The target is a STAS domain-containing protein from Magnetospirillum, possibly just one domain of it. All structures and binding outcomes here come from computational prediction, not measurement.

Target sequence: MQYKVQNDGNIALVVLEGQLDFSANDTFEKLLDTLKSSKPAKLVFDLSGLTTIDSVGLGLLYIASEDLQGVPVVLRNPQGYVARLLDLTDASKMFQIERM

Starting nanobody, numbered sequentially along the chain: QVQLVESGGGSAQPGGSLRLSCAVSGSILFIVTLGWFRQAPGKQRELVARISVMDGIINYADSVKGRFTISRDNGWNTVYLQSNSLKPEDSAVYYCNVKAFVRGKRSPYDYWGQGTQVTVSS

Predicted structure:
Amino acid sequence: MQYKVQNDGNIALVVLEGQLDFSANDTFEKLLDTLKSSKPAKLVFDLSGLTTIDSVGLGLLYIASEDLQGVPVVLRNPQGYVARLLDLTDASKMFQIERM
Amino acid sequence: QVQLVESGGGSAQPGGSLRLSCAVSGSILFIVTLGWFRQAPGKQRELVARISVMDGIINYADSVKGRFTISRDNGWNTVYLQSNSLKPEDSAVYYCNVKAFVRGKRSPYDYWGQGTQVTVSS
């Protein structure tokens, strides 16, 4: 998994690429430290470059909200297989999902 | 803290059945998997059955396929193992397992119950 963080005012836009699964754990932890330092008011994960996600990956997105003390988390532009998995798991109960 | 409490173990004759239950509680934020492992004396702990929460996929050990059925309640507070057509080689301590994210940790970990003994007479 690779990521870029783009700050737009108090919004942190995180562009994710590749696989969000158990192998991403160490990389995601570093991402959370970066986000915690910037103290955003809103967190957006752009999923357009994400090819896979599993239960661990979904749990990591949930932990991001908890680690940032309930900062709103938006999942943006999931594609293909990732979009179908998010729909199947009813992830909209845990996250706001945007399609643009 | 995560707490797992197994019940339903005991003695059975070959061909008999037992239903195991595990109550799951504690400071769980997100469950990754729920399942059952077992350990016979002198052997390593082995997977029996496991459910992945995200997609509902169930994995069984080859040795129990067609005989054991794992299930759970809607809230993921209880996991069950219906163990049919029991054999002496099924004798073991059965452990409930959850892999989960808990409050205060950034990685998922495995949590285990104390175990319940299943003994199938030879």

The nanobody sits against a largely helical surface. In CDR1, Leu29 rests on the target's Glu66, Phe30 on Leu58 and Gly59, and Val32 on Ser55. In CDR2, Ser52 hydrogen-bonds to target Ser55, while Met54 lies against Asp54, Ser55, Leu85 and Thr89. In CDR3, Phe101 covers target Val56, Gly59, Leu60 and Ile63. Arg103 forms a salt bridge with target Glu66, Arg106 with Asp33 and Asp67, and Ser107 hydrogen-bonds to Asn25.

Substitutions are always in the nanobody, and each mutant is built on and compared with the template, the best design so far.

## Mutant 1: Ser107Arg

On a first look, Ser107Arg seems to help predicted binding greatly. Serine offers only a hydrogen bond to target Asn25. Arginine lies along Asn25 and Asp26 and forms salt bridges with Asp26 and Glu29, so its length and positive charge likely suit this acidic patch. This mutant becomes the template.

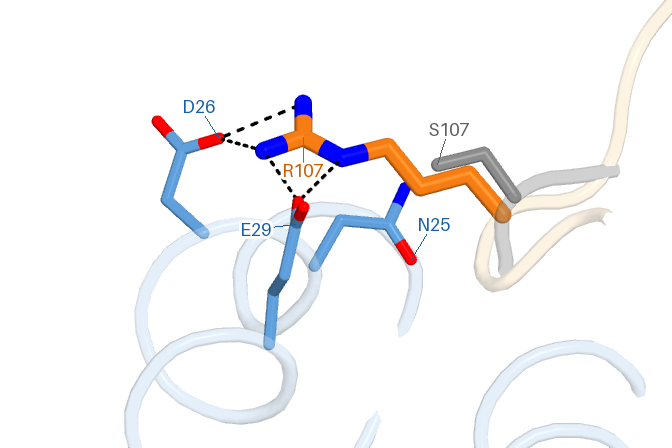
Ser107Arg beside target Asn25, Asp26 and Glu29, with the old side chain gray, the new one orange and target residues blue. In every panel, a dashed line is a polar contact in that particular model; only those that persist from model to model count as bonds in the text.

## Mutant 2: Arg106Thr

With Arg106Thr applied, predicted binding is sharply reduced. Despite the like charge of target Lys36 nearby, arginine bridges to Asp33 and Asp67 and rests against Glu29 and Leu32. The mutant cannot be placed reliably, but short, neutral threonine presumably supplies neither the reach nor the charge. Arg106 stays.

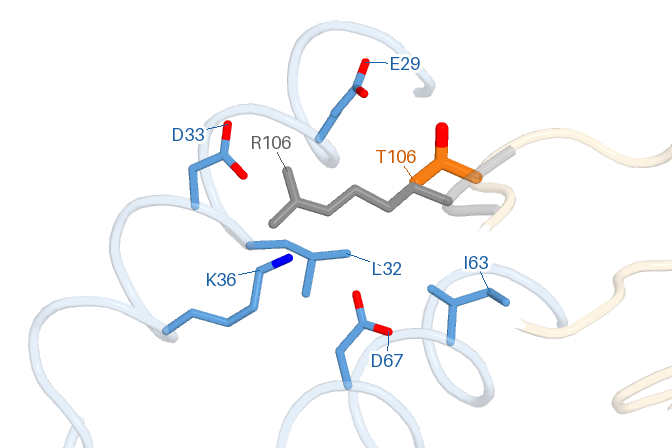
Arg106Thr with target Glu29, Leu32, Asp33, Lys36, Ile63 and Asp67.

## Mutant 3: Arg106Tyr

Taken on its own, Arg106Tyr appears to disfavor computed binding. Tyrosine still lies against target Glu29 and Leu32, adds Ile63 and hydrogen-bonds to Asp67. However, the salt bridges go, as do the contacts of binder Val32 and Ser52 with target Ser55. Bulk probably makes up for only part of the missing charge, and the template is kept.

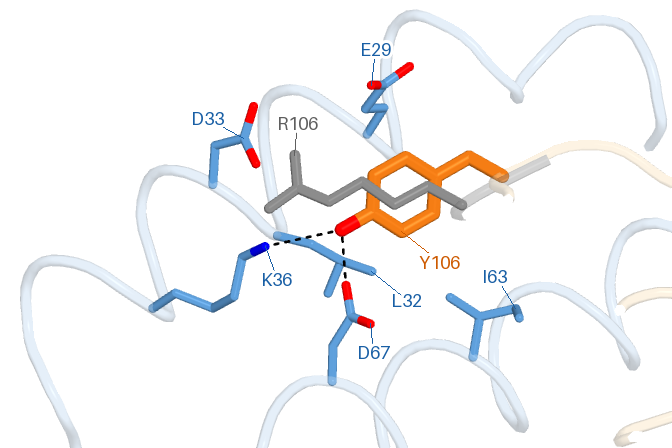
Arg106Tyr among target Glu29, Leu32, Asp33, Lys36, Ile63 and Asp67.

## Mutant 4: Pro108Ile

Pro108Ile seems to hurt predicted binding. This CDR3 proline rests on target Val56, whereas isoleucine meets Phe22 instead. Target Glu29 also trades packing against Arg106 for packing against Arg107. Proline may hold the neighboring arginines in a useful arrangement, and it is retained.

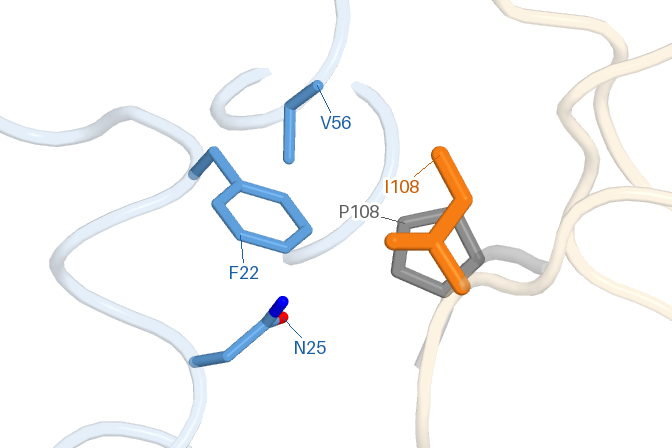
Pro108Ile near target Phe22, Asn25 and Val56.

## Mutant 5: Phe101Tyr

With Phe101Tyr, binding is expected to be much weaker. Phenylalanine covers target Gly59, Leu60 and Ile63, and the mutant has no dependable modelled arrangement. The added hydroxyl may lack room or a polar partner on this hydrophobic patch. Phe101 stays.

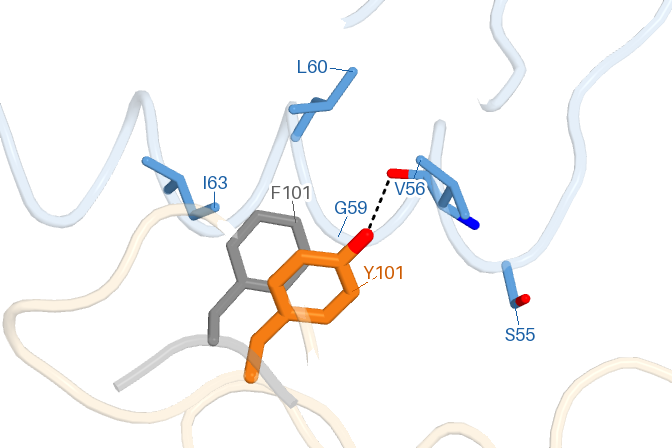
Phe101Tyr with target Ser55, Val56, Gly59, Leu60 and Ile63.

## Mutant 6: Arg107His

By itself, Arg107His appears to disfavor predicted binding strongly. Histidine hydrogen-bonds to target Asn25 and Glu29, but the salt bridges to Asp26 and Glu29 disappear. Like the original serine, it suggests that hydrogen bonding is a poor substitute for charge here. The template keeps arginine.

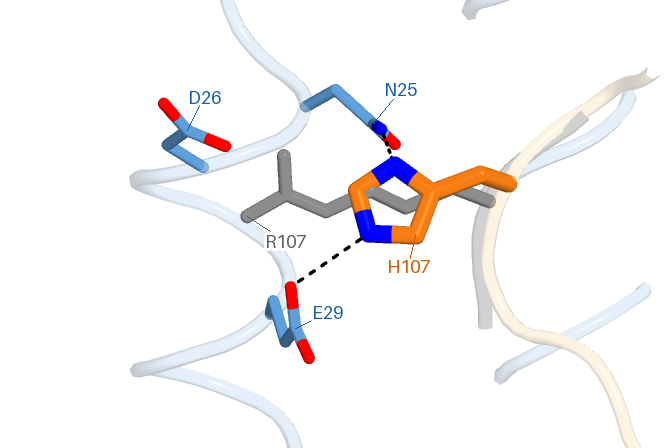
Arg107His beside target Asn25, Asp26 and Glu29.

## Mutant 7: Phe101Ile

Phe101Ile seems to hurt computed binding badly. The ring's contacts with target Gly59, Leu60 and Ile63 have no trustworthy counterpart in the mutant, whose placement is uncertain. Hydrophobicity alone is apparently insufficient: a flat ring may fit over the glycine better than a branched chain. The template is unchanged.

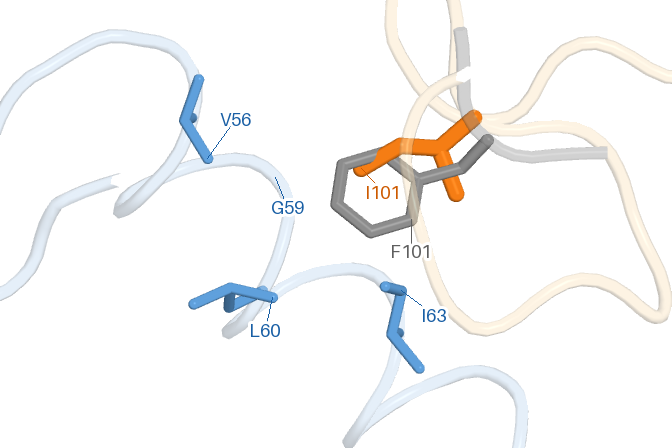
Phe101Ile with target Val56, Gly59, Leu60 and Ile63.

## Mutant 8: Met54Phe

With Met54Phe applied, predicted binding is enhanced. Both side chains touch target Asp54, Ser55, Leu58, Leu85 and Thr89, and a backbone hydrogen bond to Ser55 is actually lost. The contacts do not explain the gain, though a rigid ring may fill this partly hydrophobic site better than flexible methionine. Phe54 joins the template.

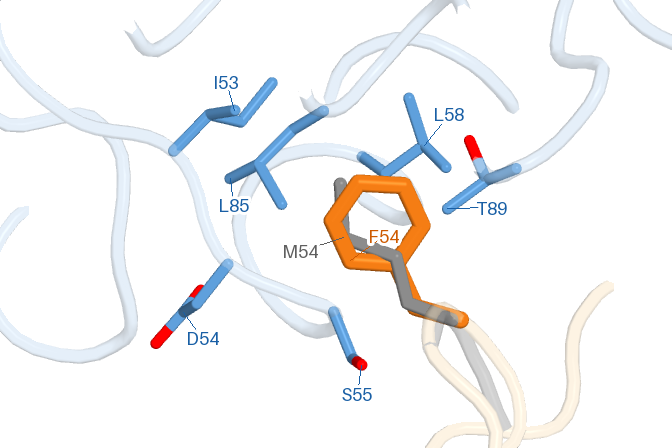
Met54Phe among target Ile53, Asp54, Ser55, Leu58, Leu85 and Thr89.

## Mutant 9: Phe54Met + Arg103Tyr

Together, Phe54Met + Arg103Tyr appear to disfavor modelled binding strongly. Methionine regains the backbone hydrogen bond to target Ser55, while tyrosine leans on Glu66 without arginine's salt bridge. Mutant 8 already favors phenylalanine, and the lost charge pair may add to the cost, but Arg103Tyr is not tested alone. Neither is kept.

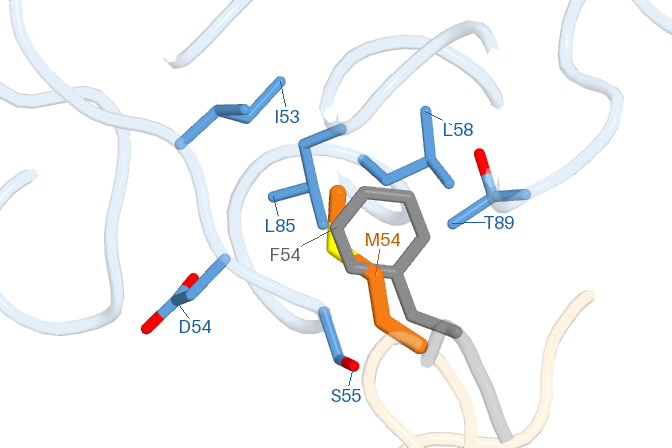
Phe54Met with target Ile53, Asp54, Ser55, Leu58, Leu85 and Thr89.

## Mutant 10: Phe101Tyr + Arg103Lys

Phe101Tyr + Arg103Lys seems to hurt predicted binding severely. No reliable structure shows whether lysine preserves the salt bridge to target Glu66. Phe101Tyr is very costly alone, so this says little about lysine. The template stands.

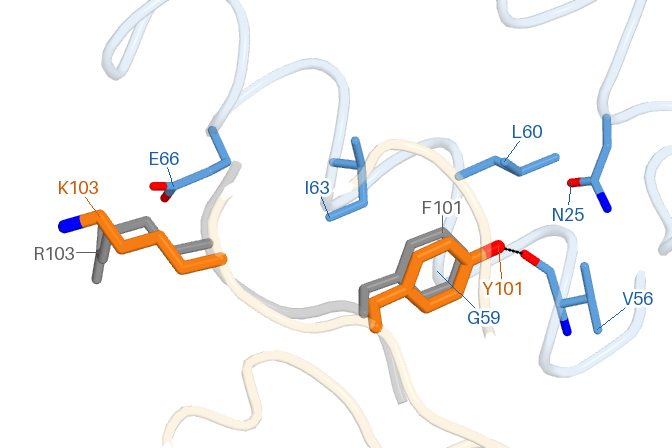
Phe101Tyr + Arg103Lys with target Asn25, Val56, Gly59, Leu60, Ile63 and Glu66.

## Mutant 11: Phe30Leu

With Phe30Leu applied, expected binding falls steeply. This CDR1 ring spans target Leu58, Gly59, Tyr62 and Met94, while leucine keeps only Met94. The smaller side chain probably leaves much of that hydrophobic surface uncovered. Phe30 stays.

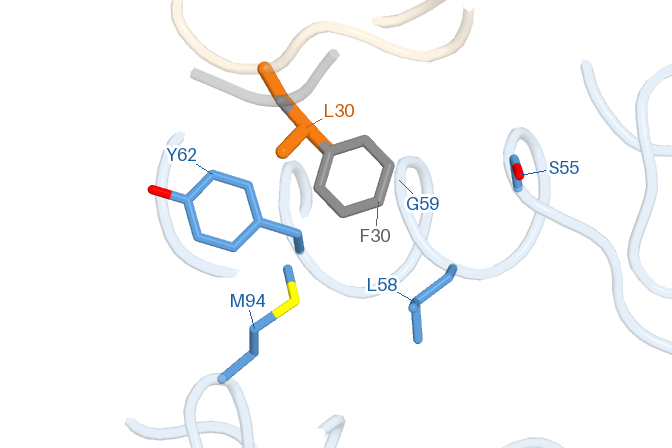
Phe30Leu near target Ser55, Leu58, Gly59, Tyr62 and Met94.

## Mutant 12: Ser52Ile

Taken on its own, Ser52Ile appears roughly neutral for predicted binding. Serine's hydrogen bond to target Ser55 gives way to a glancing contact, suggesting that the bond contributes little. The template keeps serine.

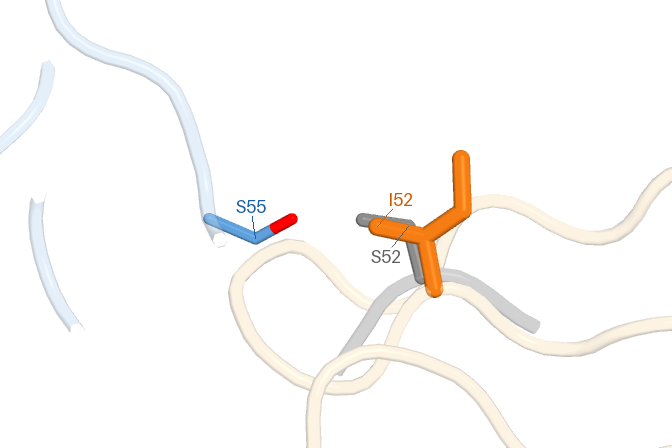
Ser52Ile beside target Ser55.

## Mutant 13: Val32Ile + Arg107Glu

Val32Ile + Arg107Glu seems to hurt computed binding greatly. Valine sits against target Ser55, but isoleucine only grazes Ser55 and Val56. Glutamate hardly reaches Asn25 and replaces the salt bridges with a charge that Asp26 and Glu29 should repel. That reversal is a plausible cause, although the two effects are not separated. Both are dropped.

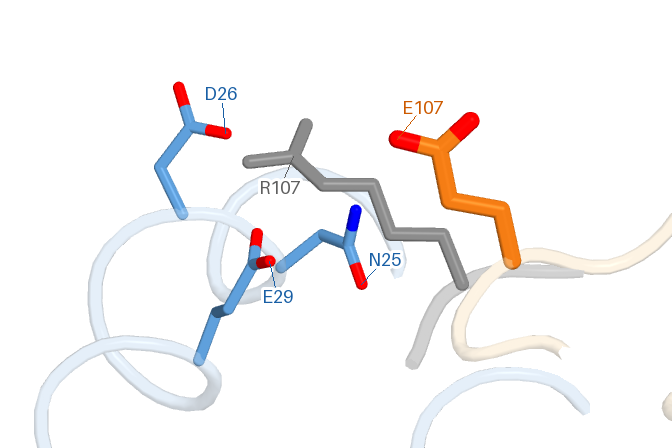
Arg107Glu beside target Asn25, Asp26 and Glu29.

## Mutant 14: Phe54Met + Arg107Ala

With Phe54Met + Arg107Ala applied, predicted binding is greatly reduced. The mutant's position on the target is uncertain. It removes both the ring near target Leu58 and the charge facing Asp26 and Glu29, each favored earlier, so both losses may matter. The template is retained.

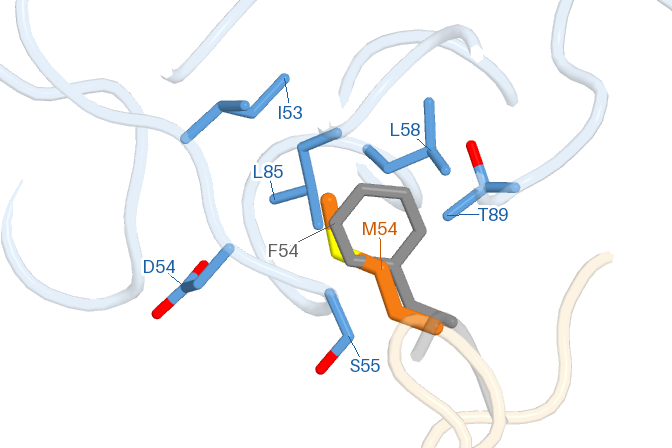
Phe54Met among target Ile53, Asp54, Ser55, Leu58, Leu85 and Thr89.

## Mutant 15: Phe30Leu + Phe101His

In combination, Phe30Leu + Phe101His appear to disfavor predicted binding heavily. Both rings that meet at target Gly59 are replaced, and no credible arrangement emerges. Polar histidine may suit Leu60 and Ile63 poorly, but Phe30Leu alone is already very damaging. Neither carries forward.

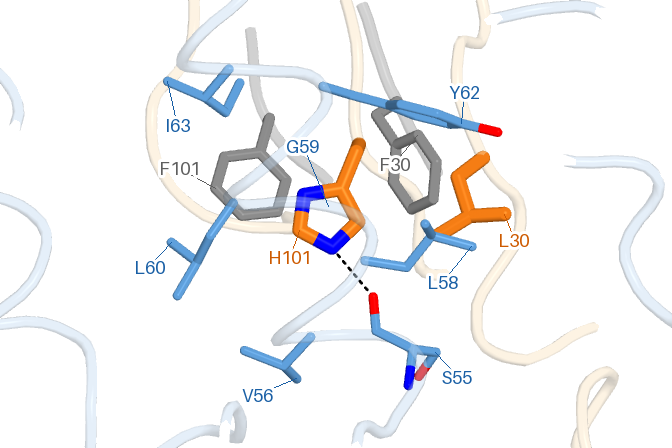
Phe30Leu + Phe101His with target Ser55, Val56, Leu58, Gly59, Leu60, Tyr62 and Ile63.

## Mutant 16: Ser52Asp + Asp55Leu

Ser52Asp + Asp55Leu seems to help predicted binding. Asp52 maintains the hydrogen bond to target Ser55. The binder's Asp55 only brushes target Thr89, whereas Leu55 settles against Leu85. This new hydrophobic contact could explain the gain, but neither substitution is isolated. Both enter the template.

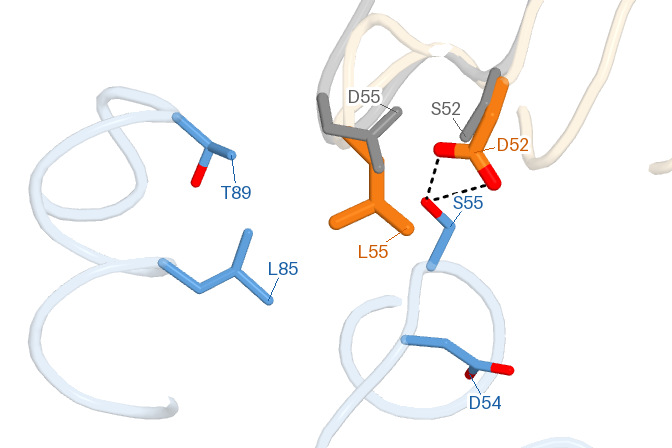
Ser52Asp + Asp55Leu near target Asp54, Ser55, Leu85 and Thr89.

## Mutant 17: Pro108Ile

With Pro108Ile applied to this template, modelled binding is sharply reduced. Isoleucine keeps proline's contact with target Val56, and adds Phe22 and a backbone hydrogen bond to Asn25. Yet binder Phe30 loses target Leu58 and Met94, and Arg106 loses Glu29. Local gains apparently come at the expense of the wider fit, so proline stays.

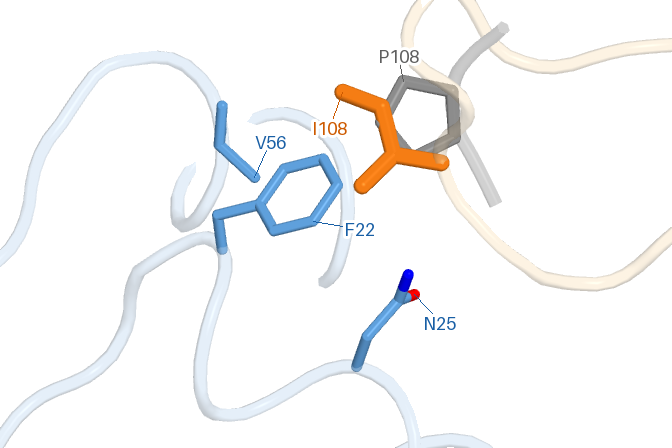
Pro108Ile with target Phe22, Asn25 and Val56.

## The resulting design

The best design is Mutant 16, carrying Ser52Asp + Met54Phe + Asp55Leu + Ser107Arg. Its interface is modelled with confidence, and its predicted binding is far better than the starting design's.

Final sequence: QVQLVESGGGSAQPGGSLRLSCAVSGSILFIVTLGWFRQAPGKQRELVARIDVFLGIINYADSVKGRFTISRDNGWNTVYLQSNSLKPEDSAVYYCNVKAFVRGKRRPYDYWGQGTQVTVSS

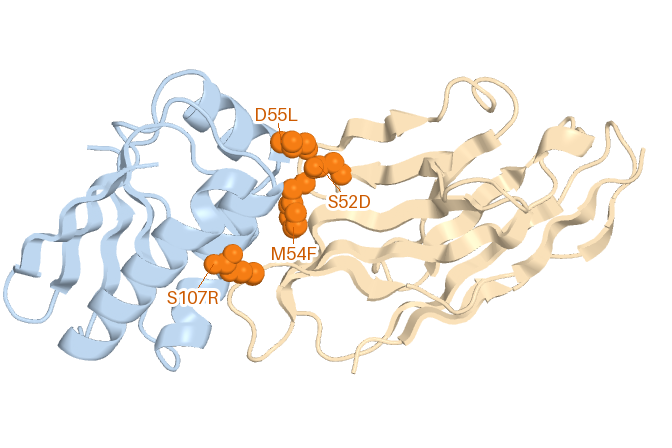
The final complex, with the target pale blue, the binder pale orange and side chains that differ from the start as orange spheres.

## What this target wants

The predictions favor a hydrophobic center flanked by positive charge. Binder Phe30 and Phe101 cover the helix around target Gly59, with Phe30 reaching Leu58, Tyr62 and Met94, and Phe101 reaching Val56, Leu60 and Ile63. In CDR2, they prefer Phe54, which ends up against target Leu58, and support Leu55 against Leu85, though only in combination with Asp52. Position 52 seems comparatively tolerant.

Along the acidic edge, the predictions favor Arg106 for target Asp33 and Asp67, and Arg107 for Asp26 and Glu29, with Pro108 beside them. Arg103 pairs with target Glu66 and is worth keeping, on weaker evidence. They argue against neutralizing or reversing these charges, shrinking Phe30, making position 101 polar or aliphatic, and trading Pro108 for isoleucine.